# Tuning a minibinder against a PqqD family protein

The starting design is an 81-residue minibinder that lays its N-terminal strand alongside a strand of its target, a PqqD family protein from Bacillaceae. Its first and third helices cover the neighboring surface. All structures and binding effects described here are inferred by computation, not observed in experiments.

Target sequence: MAIKINKHIIFHEEKNESMLINFVDNYMIGLDQVSTLIWKELMKDRDEIEIINYLAEKYQEDKKLLYKDVKEFLNDLEQAGVIKK

Starting binder sequence: MIRFLPRLKGLAAFLPFYLRFLSRANNEEWDEEFFREVEEKFEELLEKIQKTSDEEEIEKLIKEFLASVEKLREEFEKRRQ

Here is the predicted structure of the unmutated complex.
Amino acid sequence: MAIKINKHIIFHEEKNESMLINFVDNYMIGLDQVSTLIWKELMKDRDEIEIINYLAEKYQEDKKLLYKDVKEFLNDLEQAGVIKK
Amino acid sequence: MIRFLPRLKGLAAFLPFYLRFLSRANNEEWDEEFFREVEEKFEELLEKIQKTSDEEEIEKLIKEFLASVEKLREEFEKRRQ
Repeated sequence: MAIKINKHIIFHEEKNESMLINFVDNYMIGLDQVSTLIWKELMKDRDEIEIINYLAEKYQEDKKLLYKDVKEFLNDLEQAGVIKK
Repeated sequence: MIRFLPRLKGLAAFLPFYLRFLSRANNEEWDEEFFREVEEKFEELLEKIQKTSDEEEIEKLIKEFLASVEKLREEFEKRRQ
């Protein structure tokens, strides 16, 4: 199932953190290191499972916990109008 | 994991958050001269954006600003070496 990114979102990365800027609605969302990695995978059209597998290998974390966190992050982005499922 | 900022009224309110973002992302390695130059570039951006309602022009101006800050950061990193 493809996740669509709002076309008015500009991604700006500085080292390992980032900002999402909506230049039409004039807001910014700050992303920490892990959220930045998730966003980069979304820009590559990766699905939720691919993102969870990537994070689990990178951080040696439980996929069950990652699934919950990734799902909550994506829901928060959707509620903010950044993505559409 | 997620750090959400409240919605801001207009781009002018972004500057304090943007400067804080730059400072945190670089472990406060930047000096006051760098931040002053970023502030000047941001004020120029706001002046240009206020003169247009064209979404494509606004997007272009913001991207140009971000690219110019990246170049400025690279210049300051070279000076530190």

Each candidate adds substitutions to the baseline, the best design so far, and is compared with it.

## P6V and N26H

Binder P6, in the strand, has no lasting target contact, while binder N26, in the first helix, hydrogen-bonds to target E14 and K15. What do valine and histidine do here?

The modelled interface improves greatly, and both substitutions enter the baseline. V6 forms a backbone hydrogen bond with target M28, and binder F4 gains one with target G30. H26 keeps the bond to E14. Proline lacks a backbone NH, so replacing it plausibly extends strand pairing, though neither substitution is tested alone.

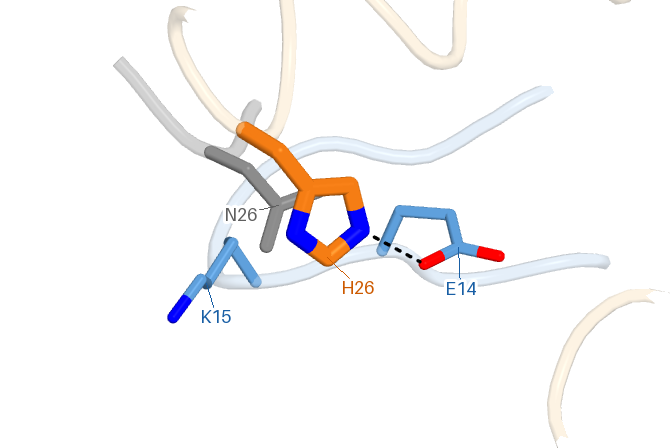
N26H beside target E14 and K15, with the old side chain gray, the new one orange and target residues blue. Each close-up shows one of several predicted models, with close polar atoms joined by dashes; a bond that most other predictions lack is treated as absent in the text.

## F14M, F21W and E70S

In the first helix, binder F14 rests on target M19, I21 and M28, and F21 on target E14, E17, S18 and M19. Binder E70, in the third helix, makes no steady contact. How does this trio fare?

It outperforms in silico and becomes the baseline. W21 reaches target H12 in place of E17, S70 hydrogen-bonds to target E14, and M14 gives up target M19. A broader ring and the removal of a negative charge near E14 may both help.

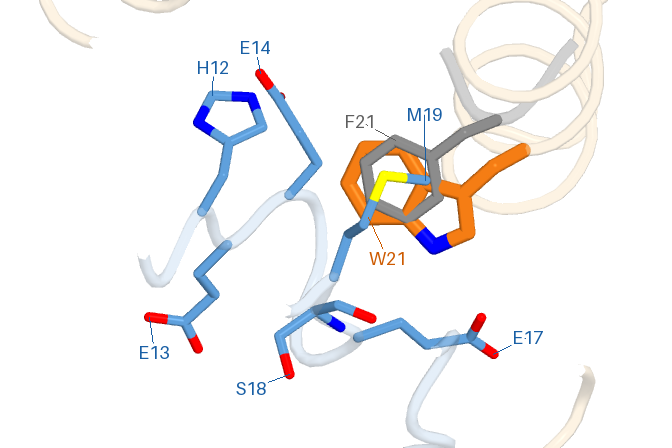
F21W with target H12, E13, E14, E17, S18 and M19.

## M1K and E55H

Binder M1 lies against target V34, S35, I38, D69 and F73, while E55, in the third helix, hydrogen-bonds to target H8. Can lysine and histidine take over?

The pair is predicted to be damaging, so the baseline stays. K1 retains only a backbone hydrogen bond to S35, and H55 touches target H8, F23 and V24 without the bond. Charged lysine probably suits methionine's largely hydrophobic patch poorly.

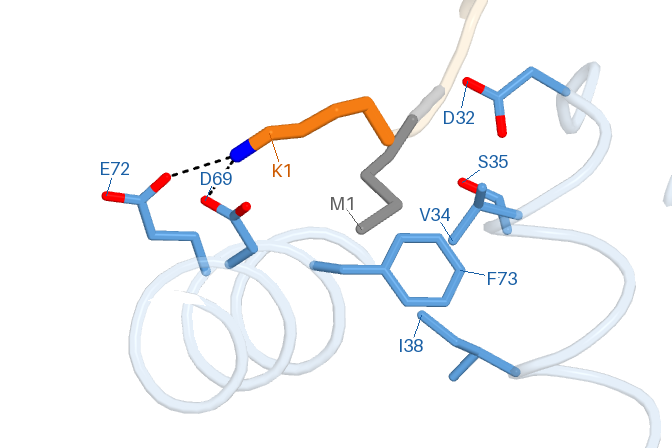
M1K with target D32, V34, S35, I38, D69, E72 and F73.

## L8I and E55Q

Binder L8, in the strand, contacts target N26 and M28 and pairs with the N26 backbone. E55 bonds to target H8. Do such conservative substitutions matter?

The candidate underperforms in silico and is dropped. I8 only grazes the target, losing the backbone bond, and Q55 trades H8 for target V24. Branching close to the backbone may fit poorly at position 8, and H8 may prefer an acidic partner.

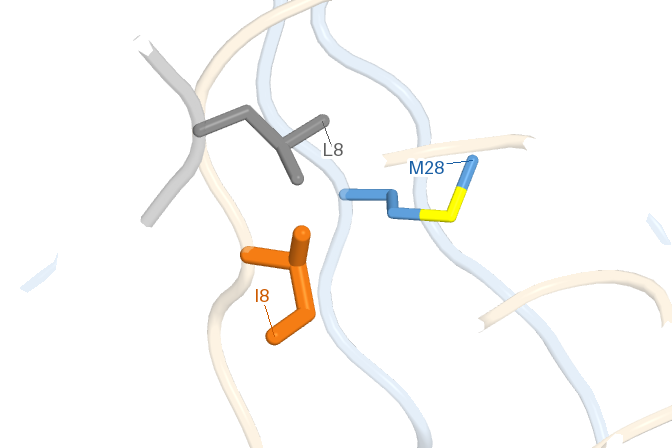
L8I near target M28, with the old binder laid onto the new pose.

## F4R and I62V

Binder F4 covers target M28, I29 and G30 and pairs with the G30 backbone. I62, in the third helix, touches target I10 and F23. What follows from arginine and valine?

The modelled interface deteriorates sharply, leaving the baseline unchanged. R4 hardly reaches G30, V62 loses F23, and binder M1 and I2 shed contacts too. Losing the aromatic ring probably loosens the strand, while the shorter valine may add to the cost.

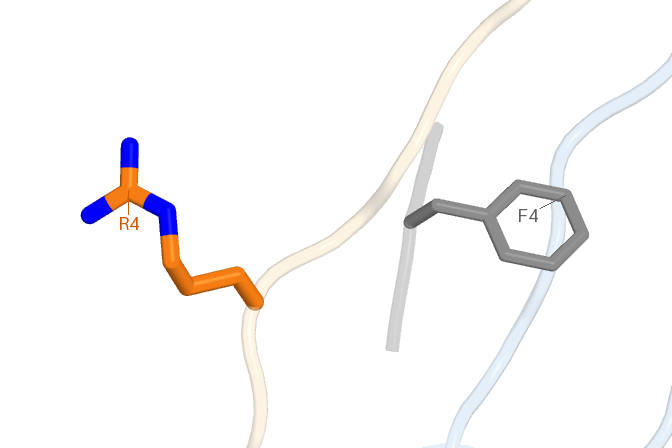
F4R, with the old binder laid onto the new pose and no target residue close enough to draw.

## R3Q and A25V

Binder R3, in the strand, forms a salt bridge with target E17 and touches target D32. A25, in the first helix, just brushes target E14 and K15. What happens with glutamine and valine?

This candidate is expected to be a stronger binder and becomes the baseline. Q3 hydrogen-bonds to E17 and lies along target G30, L31 and D32, while V25 settles against E14, K15 and E17. Closer packing at both sites may outweigh R3's lost salt bridge.

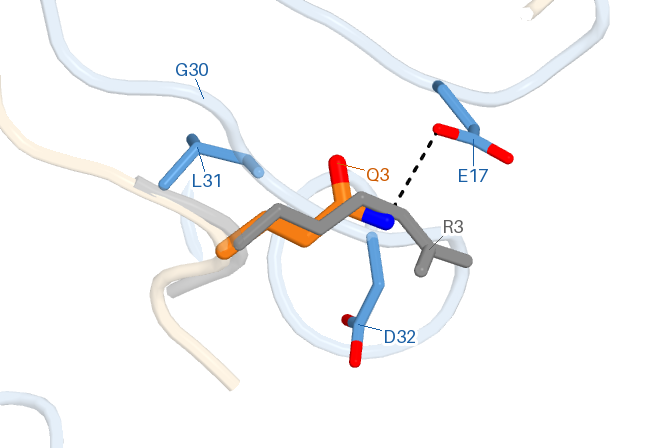
R3Q with target E17, G30, L31 and D32.

## H26Y and E59K

Binder H26 hydrogen-bonds to target E14, and E59, in the third helix, leans on target I10 and F23. How are a larger ring and a reversed charge received?

They are predicted to be tolerated, with no clear gain, and are not carried forward. Y26 keeps the E14 bond, and K59 keeps both contacts while bonding to the backbone of target K7. Each seems able to do its predecessor's job.

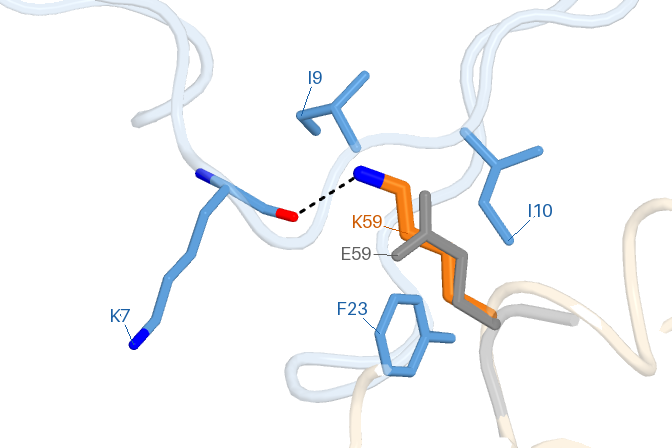
E59K with target K7, I9, I10 and F23.

## R7P and E55V

Binder R7, in the strand, skims target N26, Y27 and A80, while E55 bonds to target H8. Can proline and valine stand in?

A weaker binder is expected, and the baseline holds. P7 remains marginal, and V55 exchanges H8 for target F23. The H8 bond is again missing, and proline may also strain the strand.

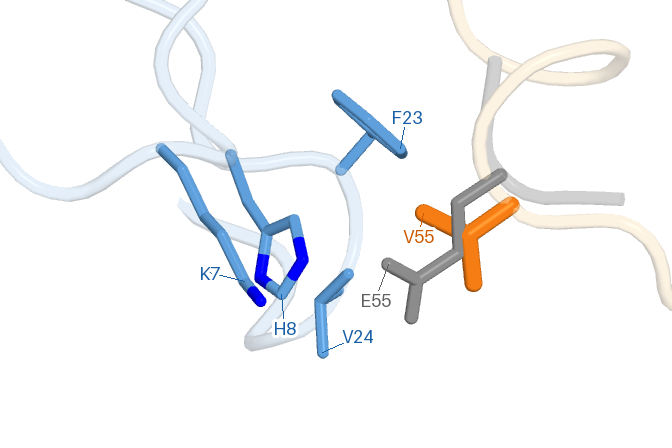
E55V with target K7, H8, F23 and V24.

## F4I and V25L

Binder F4 now sits on target M19, I29 and G30, and V25 on target E14, K15 and E17. Are other hydrophobic side chains equivalent?

The candidate underperforms badly in silico and is discarded. I4 keeps its backbone bond to G30 but none of the packing, and L25 loses K15. Shape appears to matter here, since isoleucine lacks the reach and flat face of phenylalanine.

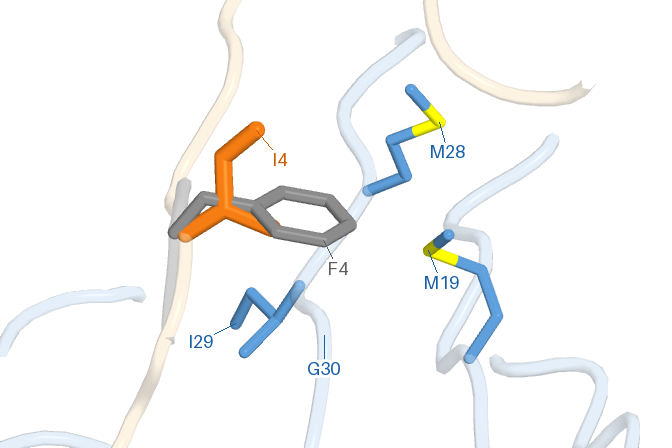
F4I with target M19, M28, I29 and G30.

## Q3S and W21Y

Binder Q3 bonds to target E17 and lies along target G30, L31 and D32. W21 spans target H12, E14, S18 and M19. What do smaller side chains offer?

They are predicted to be severely damaging, and neither is kept. S3 bonds only to G30, and Y21 loses H12 while bonding to the S18 backbone. The new hydrogen bonds apparently cannot repay the lost coverage.

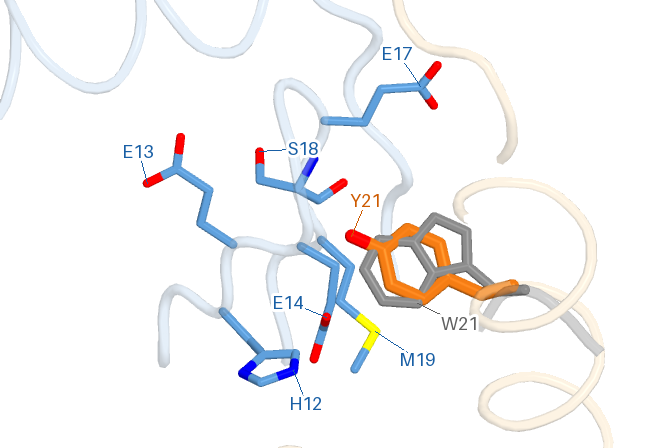
W21Y with target H12, E13, E14, E17, S18 and M19.

## Y18S and L66N

Binder Y18, in the first helix, hydrogen-bonds to target H12 and touches target M19. L66, in the third helix, also meets H12. Will small polar residues serve?

The modelled interface deteriorates drastically, and the baseline stands. No reliable pose emerges, so new contacts cannot be described. Stripping both bulky neighbors from H12 may remove an anchor or disturb the binder's own helix packing.

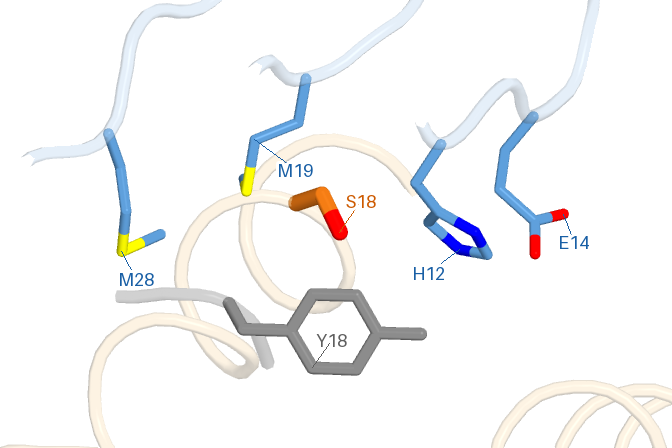
Y18S with target H12, E14, M19 and M28, the variant laid onto the earlier design's pose.

## M1I, F17Y and L66I

Binder M1 contacts target V34, S35, I38 and F73. F17, in the first helix, touches target M28, and L66 touches target H12. How do close chemical relatives perform?

This candidate is expected to be a much weaker binder and is set aside. I1 keeps backbone bonds but loses its side-chain packing, perhaps for want of methionine's flexible length. Y17 and I66 retain their partners, so contacts do not explain any cost there.

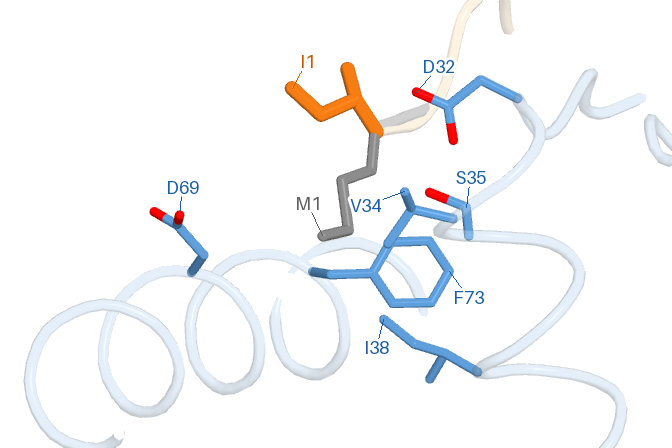
M1I with target D32, V34, S35, I38, D69 and F73.

## I2R, F4A and L8V

Binder I2 nestles against target I29, F73, D76 and L77, F4 against target M19, I29 and G30, and L8 against target N26 and M28. What comes of changing all three?

The candidate underperforms in silico, so the baseline remains. R2 forms salt bridges with target E72 and D76, but A4 has no lasting contact. Backbone bonds move to new partners, V8 with M28 and binder V6 with G30. The strand seems to slip, which may partly cushion the loss of F4's ring.

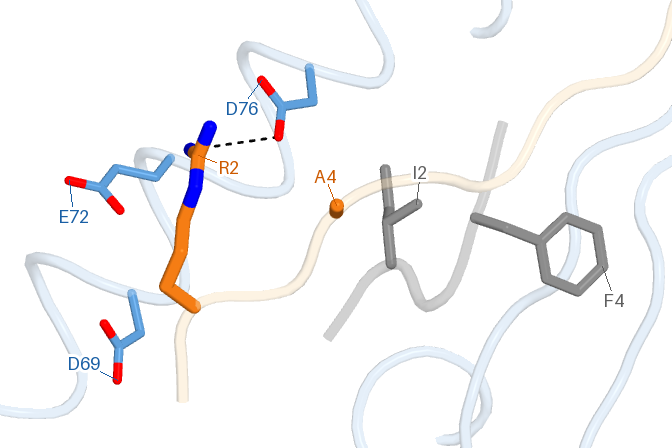
I2R and F4A with target D69, E72 and D76, the old binder laid onto the new pose.

## V25S, L66K and R73N

Binder V25 touches target E14, K15 and E17, and L66 touches target H12. R73, in the third helix, forms a salt bridge with E14. How does this polar set do?

It is predicted to be highly damaging and is not adopted. The complex cannot be modelled with confidence. Lost packing and a lost charge partner for E14 are plausible causes, but their shares are unknown.

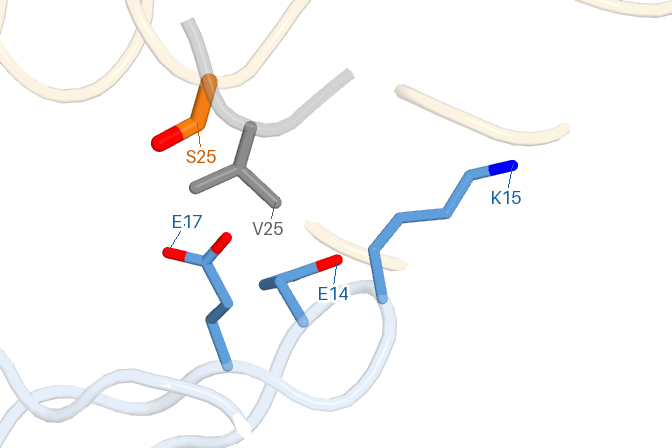
V25S with target E14, K15 and E17, the variant laid onto the earlier design's pose.

## K9R, L22F and I58F

Binder K9, in a loop, grazes target N26. L22, in the first helix, contacts target E14, and I58, in the third, contacts target F23. What does extra bulk bring?

The modelled interface deteriorates, and the baseline is retained. All three new residues keep the same partners, so the contacts leave the decline unexplained.

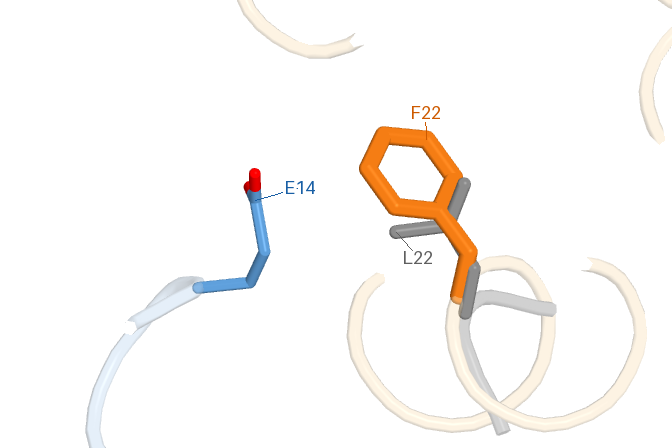
L22F beside target E14.

## M1I and K9R

Binder M1 rests on target V34, S35, I38 and F73, while K9 lightly meets target N26. How do isoleucine and arginine fare together?

A weaker binder is expected, and both substitutions are left out. I1 again loses its packing, and R9 stays peripheral. The recurring loss points toward position 1, although K9R is never tested alone.

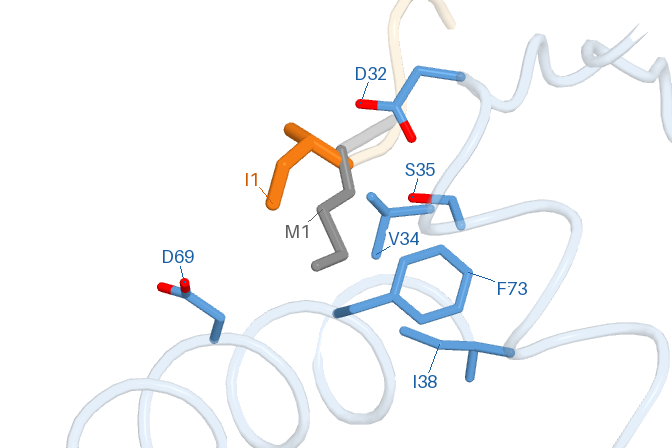
M1I beside target D32, V34, S35, I38, D69 and F73.

## The final design

The best design carries R3Q, P6V, F14M, F21W, A25V, N26H and E70S. It far outperforms the start in silico, with a confidently modelled interface.

Final binder sequence: MIQFLVRLKGLAAMLPFYLRWLSRVHNEEWDEEFFREVEEKFEELLEKIQKTSDEEEIEKLIKEFLASVSKLREEFEKRRQ

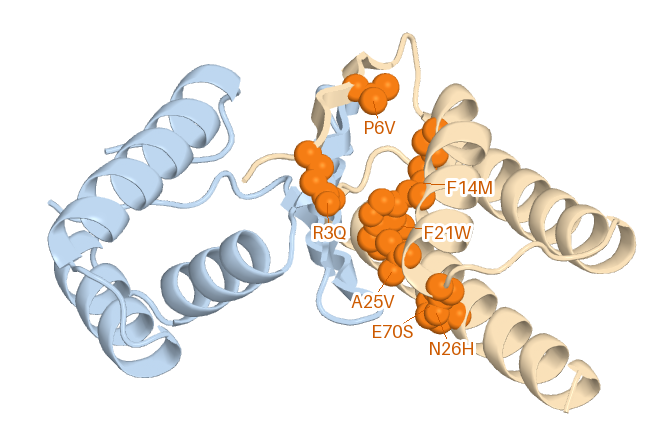
The final complex, with the target pale blue, the binder pale orange and side chains that differ from the start as orange spheres.

## What this target wants

The predictions favor a binder strand whose positions 1, 3, 4, 6 and 8 pair with the target backbone at D32, G30, M28 and N26. They favor flexible, hydrophobic methionine at binder position 1, isoleucine at 2, long, polar glutamine at 3, aromatic phenylalanine at 4, valine at 6 and leucine at 8.

On the helices, they favor binder Y18, W21 and L66 surrounding target H12, compact V25 beside target E14, K15 and E17, and polar partners for E14 at binder positions 26, 70 and 73. Binder I62 covers target I10 and F23, and acidic E55 bonds to target H8. Binder positions 26 and 59 appear to allow some variety.

The predictions argue against proline in the binder strand, shrinking its interface aromatics, putting polar residues in place of hydrophobic anchors, and assuming that similar side chains are interchangeable. Because substitutions always come in groups, these preferences remain inferences for any single position.